User: The target is a type II toxin-antitoxin system RelE/ParE family toxin from Xanthomonas.

Target sequence: MSENDSSKKPAAKVRQLIWSKAVQRELQDLPAVKRNEFLVNLQMVCQGLPPAMKHEKLQAAGKGVIELKINGSPAYRCMYVERKNGSVVVLHATSKTGQGPDRQLIATTAERLKQLGADQ

Starting binder: NAALRRALERQEREINQQIAIRANEHDAVVQNKDRMDGRTVRRLLAEIDRKTDALFKQLDVVQDALDALAAQ

The two are predicted to dock like this:
């Protein structure tokens, strides 16, 4: 009996990476290098690993929302949540220009989280 | 038509995963760019980008099919 579930790190359930049509367009609008950095990190999250890139909780957008950050001029942001069923849902991906507050990206992210429902 | 919806949803998730795989390939080329000829780097990145664009187009088709089922 060489297979032994208890002798190895517990297998993380493979999570599905999900995004809406609106988020698909937002990802396509990003420069390829920036989009792909986000996608690499989202795939890590799907595998049960924390993102390697700079990230913060974005409580203003809702409970459980994580903001992936690429700083610079322009800066880029990608917000996601992990659902109870294990899926990783991308809520919003955008460039950030100017020095103003994050009100618009927070509002968009919060609205899309609300649309996903209470079981987030 | 629950079986068709489930099949399309599986395909959507598979395409999303393939897009993430192309993202890892792209990142690997970028991480090794200083060890490669610049024309080779540009050609490899362009090839990966074309595959990614094709995957997004395939995803559009699947998402349109899911929208059509939801409208029934």
């Amino acid at each position: 009996m060489s297979e032994n579930d208890s002798s190895k790190k517990p297998a993380a359930k493979v999570r599905q990476l999900i995004w809406s049509k609106a988020v698909q367009r937002e990802l396509q609008d990003l420069p390829a290098v920036k989009r792909n950095e986000f996608l690499v990190n989202l795939q890590m999250v799907c595998q049960g690993l924390p993102p390697a890139m700079k990230h913060e909780k974005l409580q203003a957008a809702g409970k459980g929302v994580i903001e992936l950050k690429i700083n610079g001029s322009p800066a880029y942001r990608c917000m996601y949540v992990e659902r109870k069923n294990g899926s990783v849902v991308v809520l919003h991906a955008t460039s950030k220009t100017g020095q103003g507050p994050d009100r618009q990206l927070i509002a968009t992210t919060a609205e899309r989280l609300k649309q996903l429902g209470a079981d987030q | 038509n629950a079986a068709l919806r489930r099949a399309l949803e599986r395909q959507e998730r598979e395409i999303n995963q393939q897009i993430a795989i192309r993202a890892n390939e792209h990142d690997a080329v970028v991480q090794n760019k200083d060890r490669m000829d610049g024309r080779t780097v540009r050609r490899l990145l362009a090839e990966i980008d074309r595959k990614t664009d094709a995957l997004f187009k395939q995803l559009d088709v699947v998402q349109d099919a899911l929208d059509a089922l939801a409208a029934q």

Model: All structures and binding effects here are predicted; none are measured.

User: What does D60->S in the binder do to binding?

Model: Predicted binding suffers. D60, in helix 2, hydrogen-bonds to target Q24 and forms a salt bridge with target R25. Serine, shorter and uncharged, only grazes Q24, which probably explains the loss. The starting design remains the template.

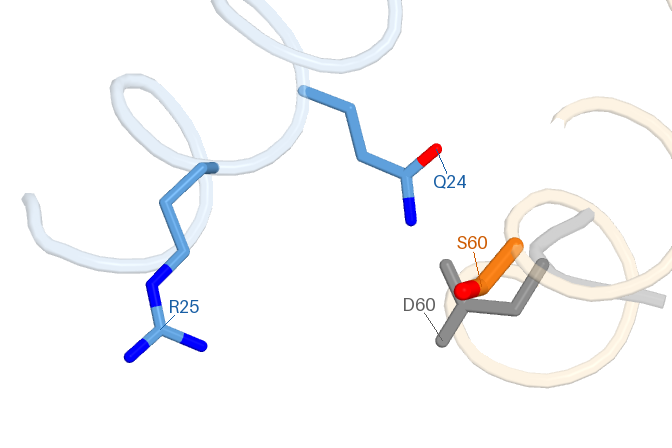
D60->S near target Q24 and R25, with the old side chain gray, the new one orange and target residues blue. Only one of the repeated predictions is pictured each time, with dashes for its possible hydrogen bonds; the text goes by what most predictions agree on, which may be fewer bonds.

User: Is R13->N together with D60->S bad news?

Model: Yes, the prediction is worse than the template's. In helix 1, N13 hydrogen-bonds to target Q16, where arginine lay against it, but S60 again gives up both polar links. Whatever N13 contributes, it does not rescue the pair.

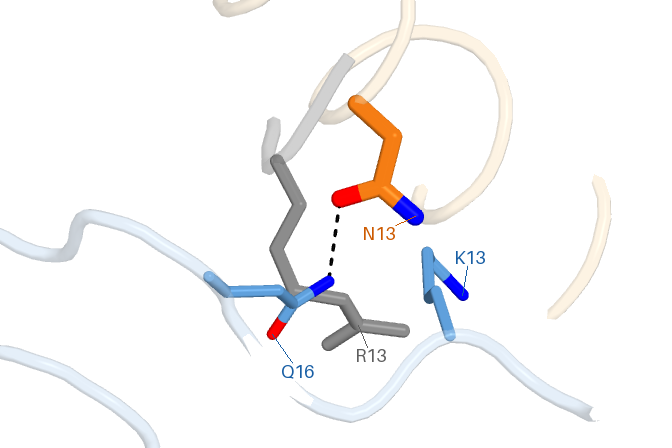
R13->N near target K13 and Q16.

User: Is D27->H an upgrade or a downgrade?

Model: A predicted upgrade, and the new template. Both side chains rest against target V40 from helix 1, but a largely neutral ring plausibly suits that hydrophobic neighbour better than a carboxylate does. Binder R13 also gains contact with target I18.

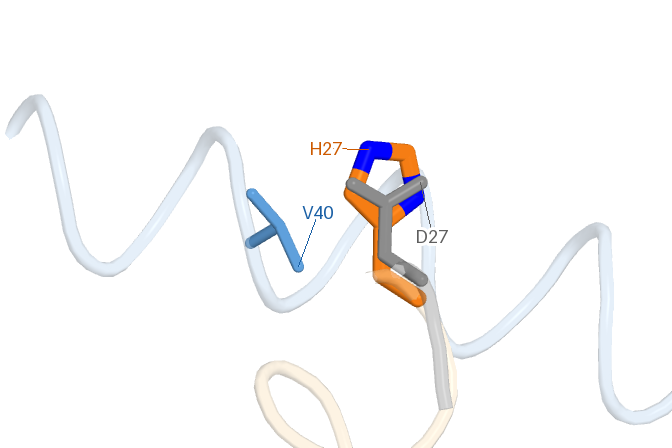
D27->H beside target V40.

User: With I19->M and I21->A, is binding tighter or looser?

Model: Looser, as modelled, so both are dropped. Methionine leans on target W19 as isoleucine did, and binder position 21 has no lasting target contact either way. The contacts do not explain the decline.

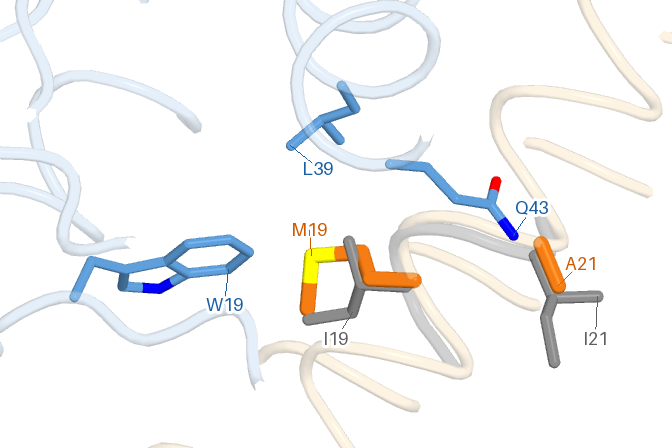
I19->M and I21->A with target W19, L39 and Q43.

User: Characterise the effect of N16->Q.

Model: Predicted binding is essentially unaltered, and the template keeps N16. This helix 1 asparagine hydrogen-bonds to the backbone of target L17 and lies against target W19. The longer glutamine keeps that packing and bonds to the W19 backbone instead, apparently an even trade.

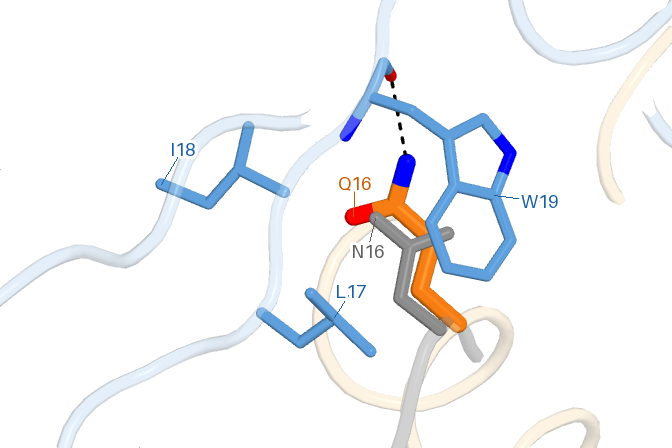
N16->Q with target L17, I18 and W19.

User: Are N24->T and T52->E together bad news?

Model: Yes, predicted binding weakens, and neither is kept. In helix 2, T52 merely brushes target R35, whereas glutamate forms a salt bridge with it and a hydrogen bond to target N36. In helix 1, N24 grazes target V40 and Q43, threonine only V40. Binder R13 also loses target I18. New polar bonds do not guarantee a gain, though neither mutation can be blamed alone.

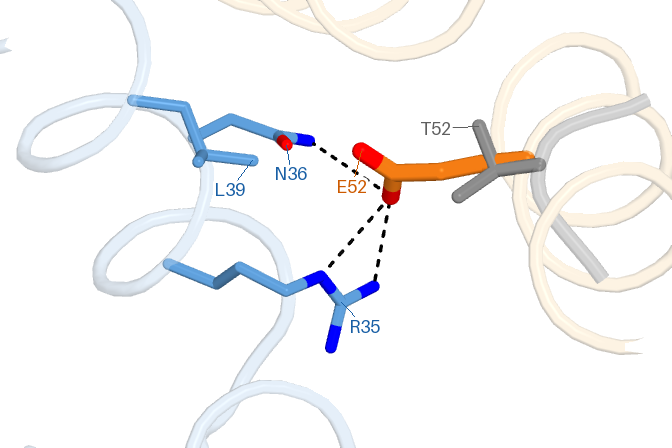
T52->E with target R35, N36 and L39.

User: Is N16->D an upgrade or a downgrade?

Model: A computed downgrade, so N16 stays. Aspartate loses the bond to target L17 and scarcely reaches target W19. Binder I19 and L59 also leave W19, and R13 leaves target I18. Unlike asparagine and glutamine, aspartate has no side-chain hydrogen to donate to a backbone carbonyl, which may be why the patch loosens.

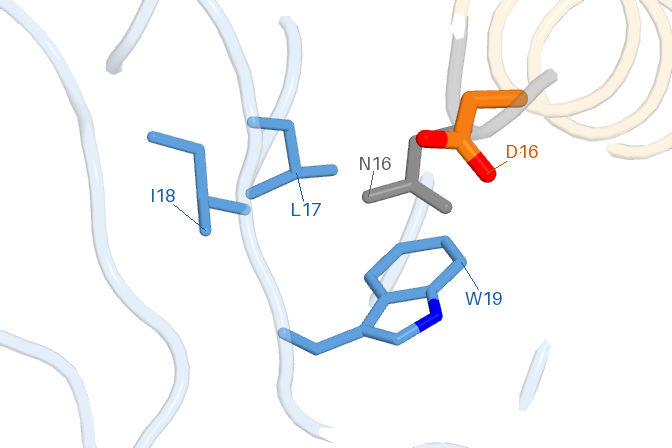
N16->D with target L17, I18 and W19.

User: Does R13->F with F56->A bind more tightly or more loosely?

Model: Far more loosely, by prediction, and the template stands. The variant has no reliable placement on the target. In the template, R13 touches target Q16 and I18, while F56 in helix 2 spans target Q24, Q28 and R35. Removing that broad ring is a plausible cause, but this step cannot separate the mutations.

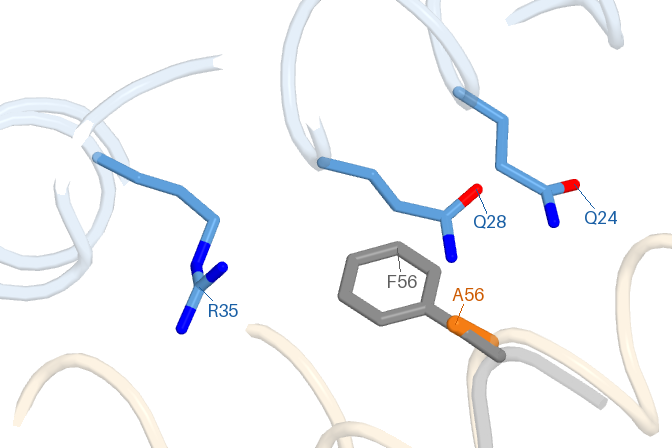
F56->A with target Q24, Q28 and R35, the variant overlaid on the earlier design's pose.

User: How does A20->V affect binding?

Model: Predicted binding improves, making this the template. In helix 1, alanine only skims target L17 and Q43, while valine settles against Q43. The extra hydrophobic bulk probably fills spare room, outweighing R13's lost contact with target I18.

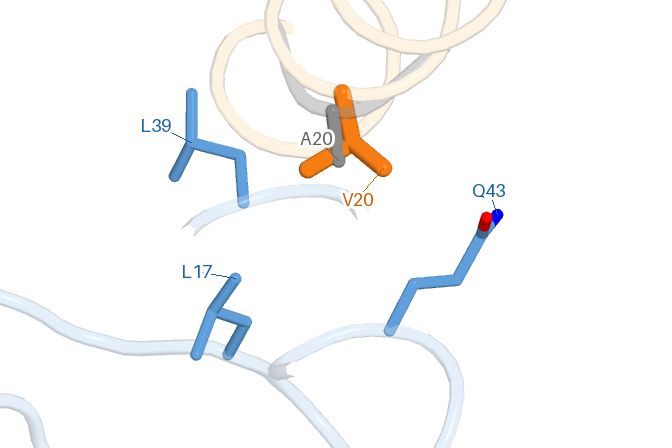
A20->V with target L17, L39 and Q43.

User: Is H26->L bad news?

Model: Yes, very bad in the predictions, so H26 stays. This helix 1 histidine lies against target A32, V33 and N36 and hydrogen-bonds to N36. With leucine, no dependable bound arrangement emerges. A branched aliphatic side chain may be a poor substitute for a flat, polar ring here.

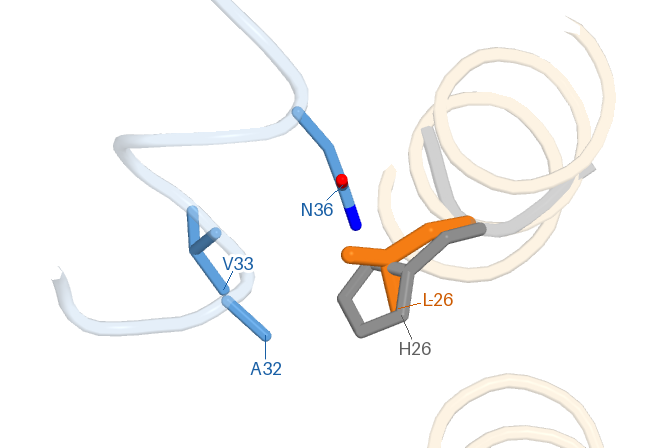
H26->L with target A32, V33 and N36, the variant overlaid on the earlier design's pose.

User: Is V20->I with F56->M an upgrade or a downgrade?

Model: A large predicted downgrade, and both are discarded. Isoleucine keeps target Q43 and adds L17. Methionine retains the backbone hydrogen bond to target Q24 and the packing against Q24 and Q28, but loses R35. An aromatic face may matter beside that arginine, although crowding by isoleucine could also contribute.

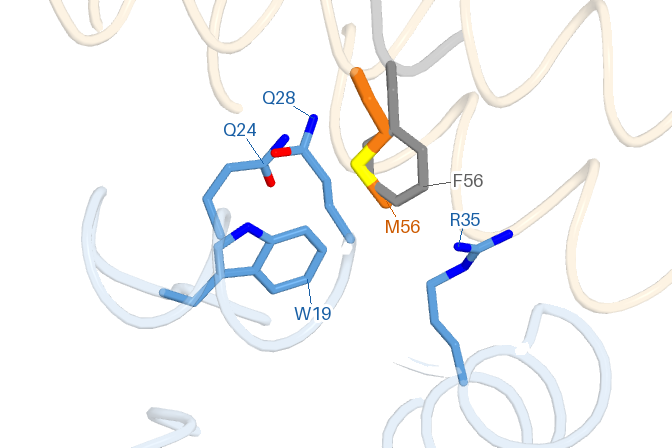
F56->M with target W19, Q24, Q28 and R35.

User: Do L59->N and Q63->Y make binding tighter or looser?

Model: Tighter, as computed, and both enter the template. In helix 2, position 59 trades packing against target W19 and Q24 for a hydrogen bond to Q24. Q63 hardly reaches those two residues, but tyrosine hydrogen-bonds to both and lies along target S20, K21 and Q24. A ring with a hydroxyl seems suited to this partly polar surface, but the credit belongs to the pair.

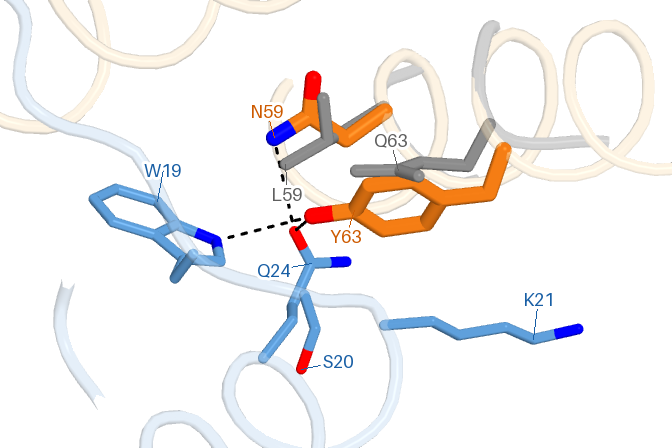
L59->N and Q63->Y with target W19, S20, K21 and Q24.

User: Characterise the effect of D49->E.

Model: Predicted binding hardly moves, so D49 stays. From helix 2, aspartate grazes target A32 and R35. Glutamate reaches far enough to rest on A32 but forms no salt bridge, and the added contact seems worth little.

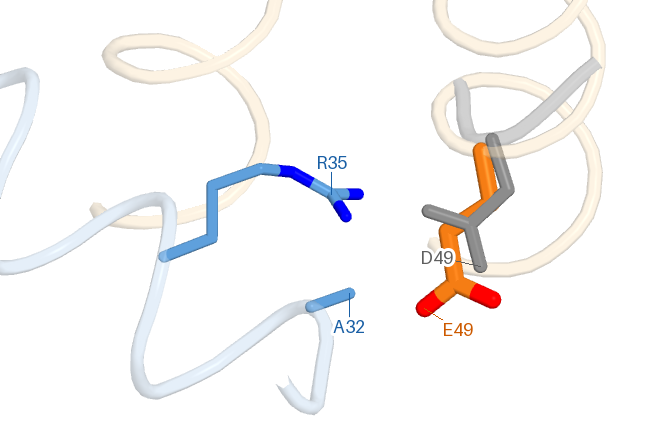
D49->E with target A32 and R35.

User: Is D60->P bad news?

Model: Yes, predicted binding falls sharply, and D60 is retained. Its hydrogen bond to target Q24 disappears, as it does with serine. Binder N59 gains packing against Q24, but N16 loses its bond to target L17. Proline lacks a backbone NH and may distort helix 2, which would explain the heavier cost.

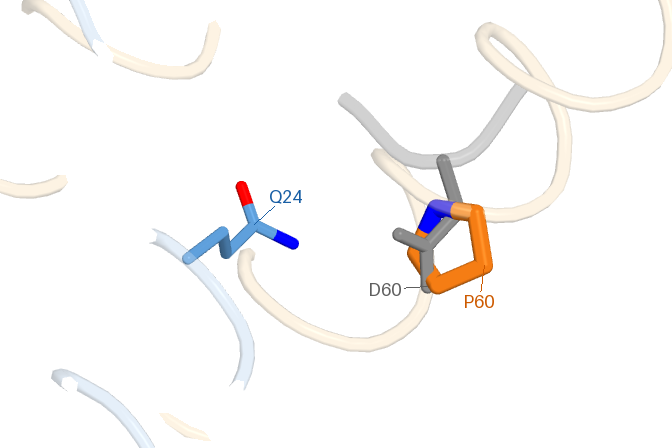
D60->P beside target Q24.

User: Is N16->Q with N24->R an upgrade or a downgrade?

Model: Neither; it is a predicted sideways move, and the template holds. Glutamine again shifts its backbone bond from target L17 to W19. N24 hydrogen-bonds to target Q43 in this template, whereas arginine only brushes target V40. Binder Y63 loses its bond to W19, but V20 gains contact there, and D67 forms a salt bridge with target K21. These changes appear to cancel.

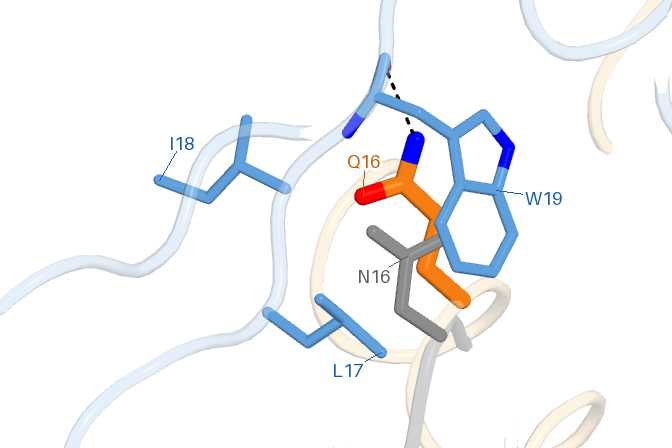
N16->Q with target L17, I18 and W19.

User: Does H26->Y bind more tightly or more loosely?

Model: It is expected to bind about as well, so H26 stays. Tyrosine covers target A32, V33 and N36 without the hydrogen bond to N36, and binder D67 gains a salt bridge with target K21. Set beside leucine, this suggests the ring matters more than that hydrogen bond.

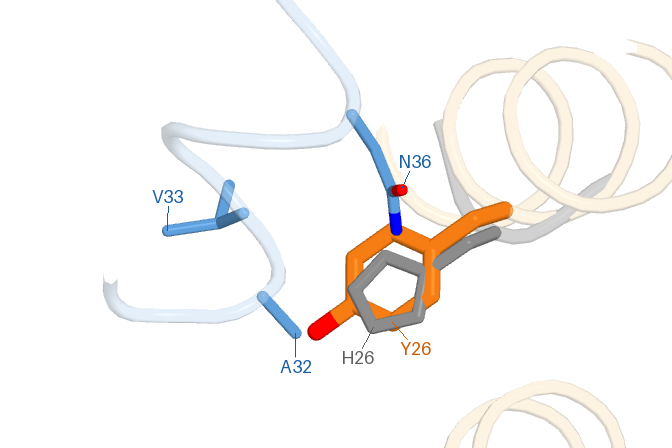
H26->Y with target A32, V33 and N36.

User: Which design comes out best, and what does this target want?

Model: The template carrying A20->V, D27->H, L59->N and Q63->Y is predicted to bind far better than the start, with a confidently modelled interface.

Final binder: NAALRRALERQEREINQQIVIRANEHHAVVQNKDRMDGRTVRRLLAEIDRKTDALFKQNDVVYDALDALAAQ

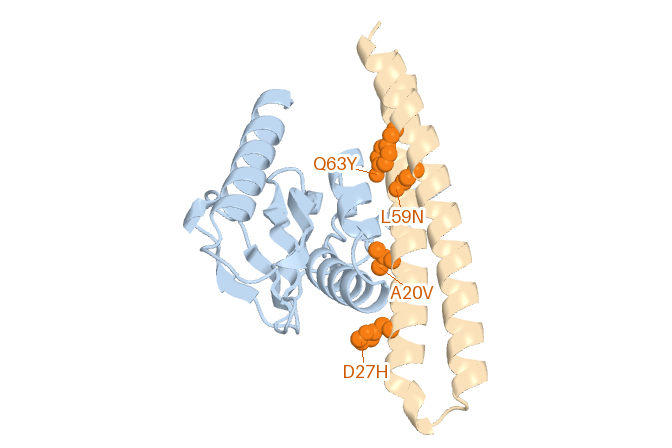
The final complex, with the target pale blue, the binder pale orange and side chains that differ from the start as orange spheres.

On binder helix 1, the predictions favor an amide at 16 for the backbone around target L17 and W19, valine over alanine at 20 against target Q43, a ring at 26 over target A32, V33 and N36, and histidine over aspartate at 27 beside target V40. Binder R13, I19, A23 and N24 complete that face.

On helix 2, they favor surrounding target Q24 with aspartate at 60 and the N59 and Y63 pair, with D64 meeting target K21. Phenylalanine at 56 looks worth keeping, though it is only ever replaced alongside another mutation.

They disfavor aspartate at 16, leucine at 26, and serine or especially proline at 60. Extra contacts alone, as at 49 or 52, do not assure better predicted binding.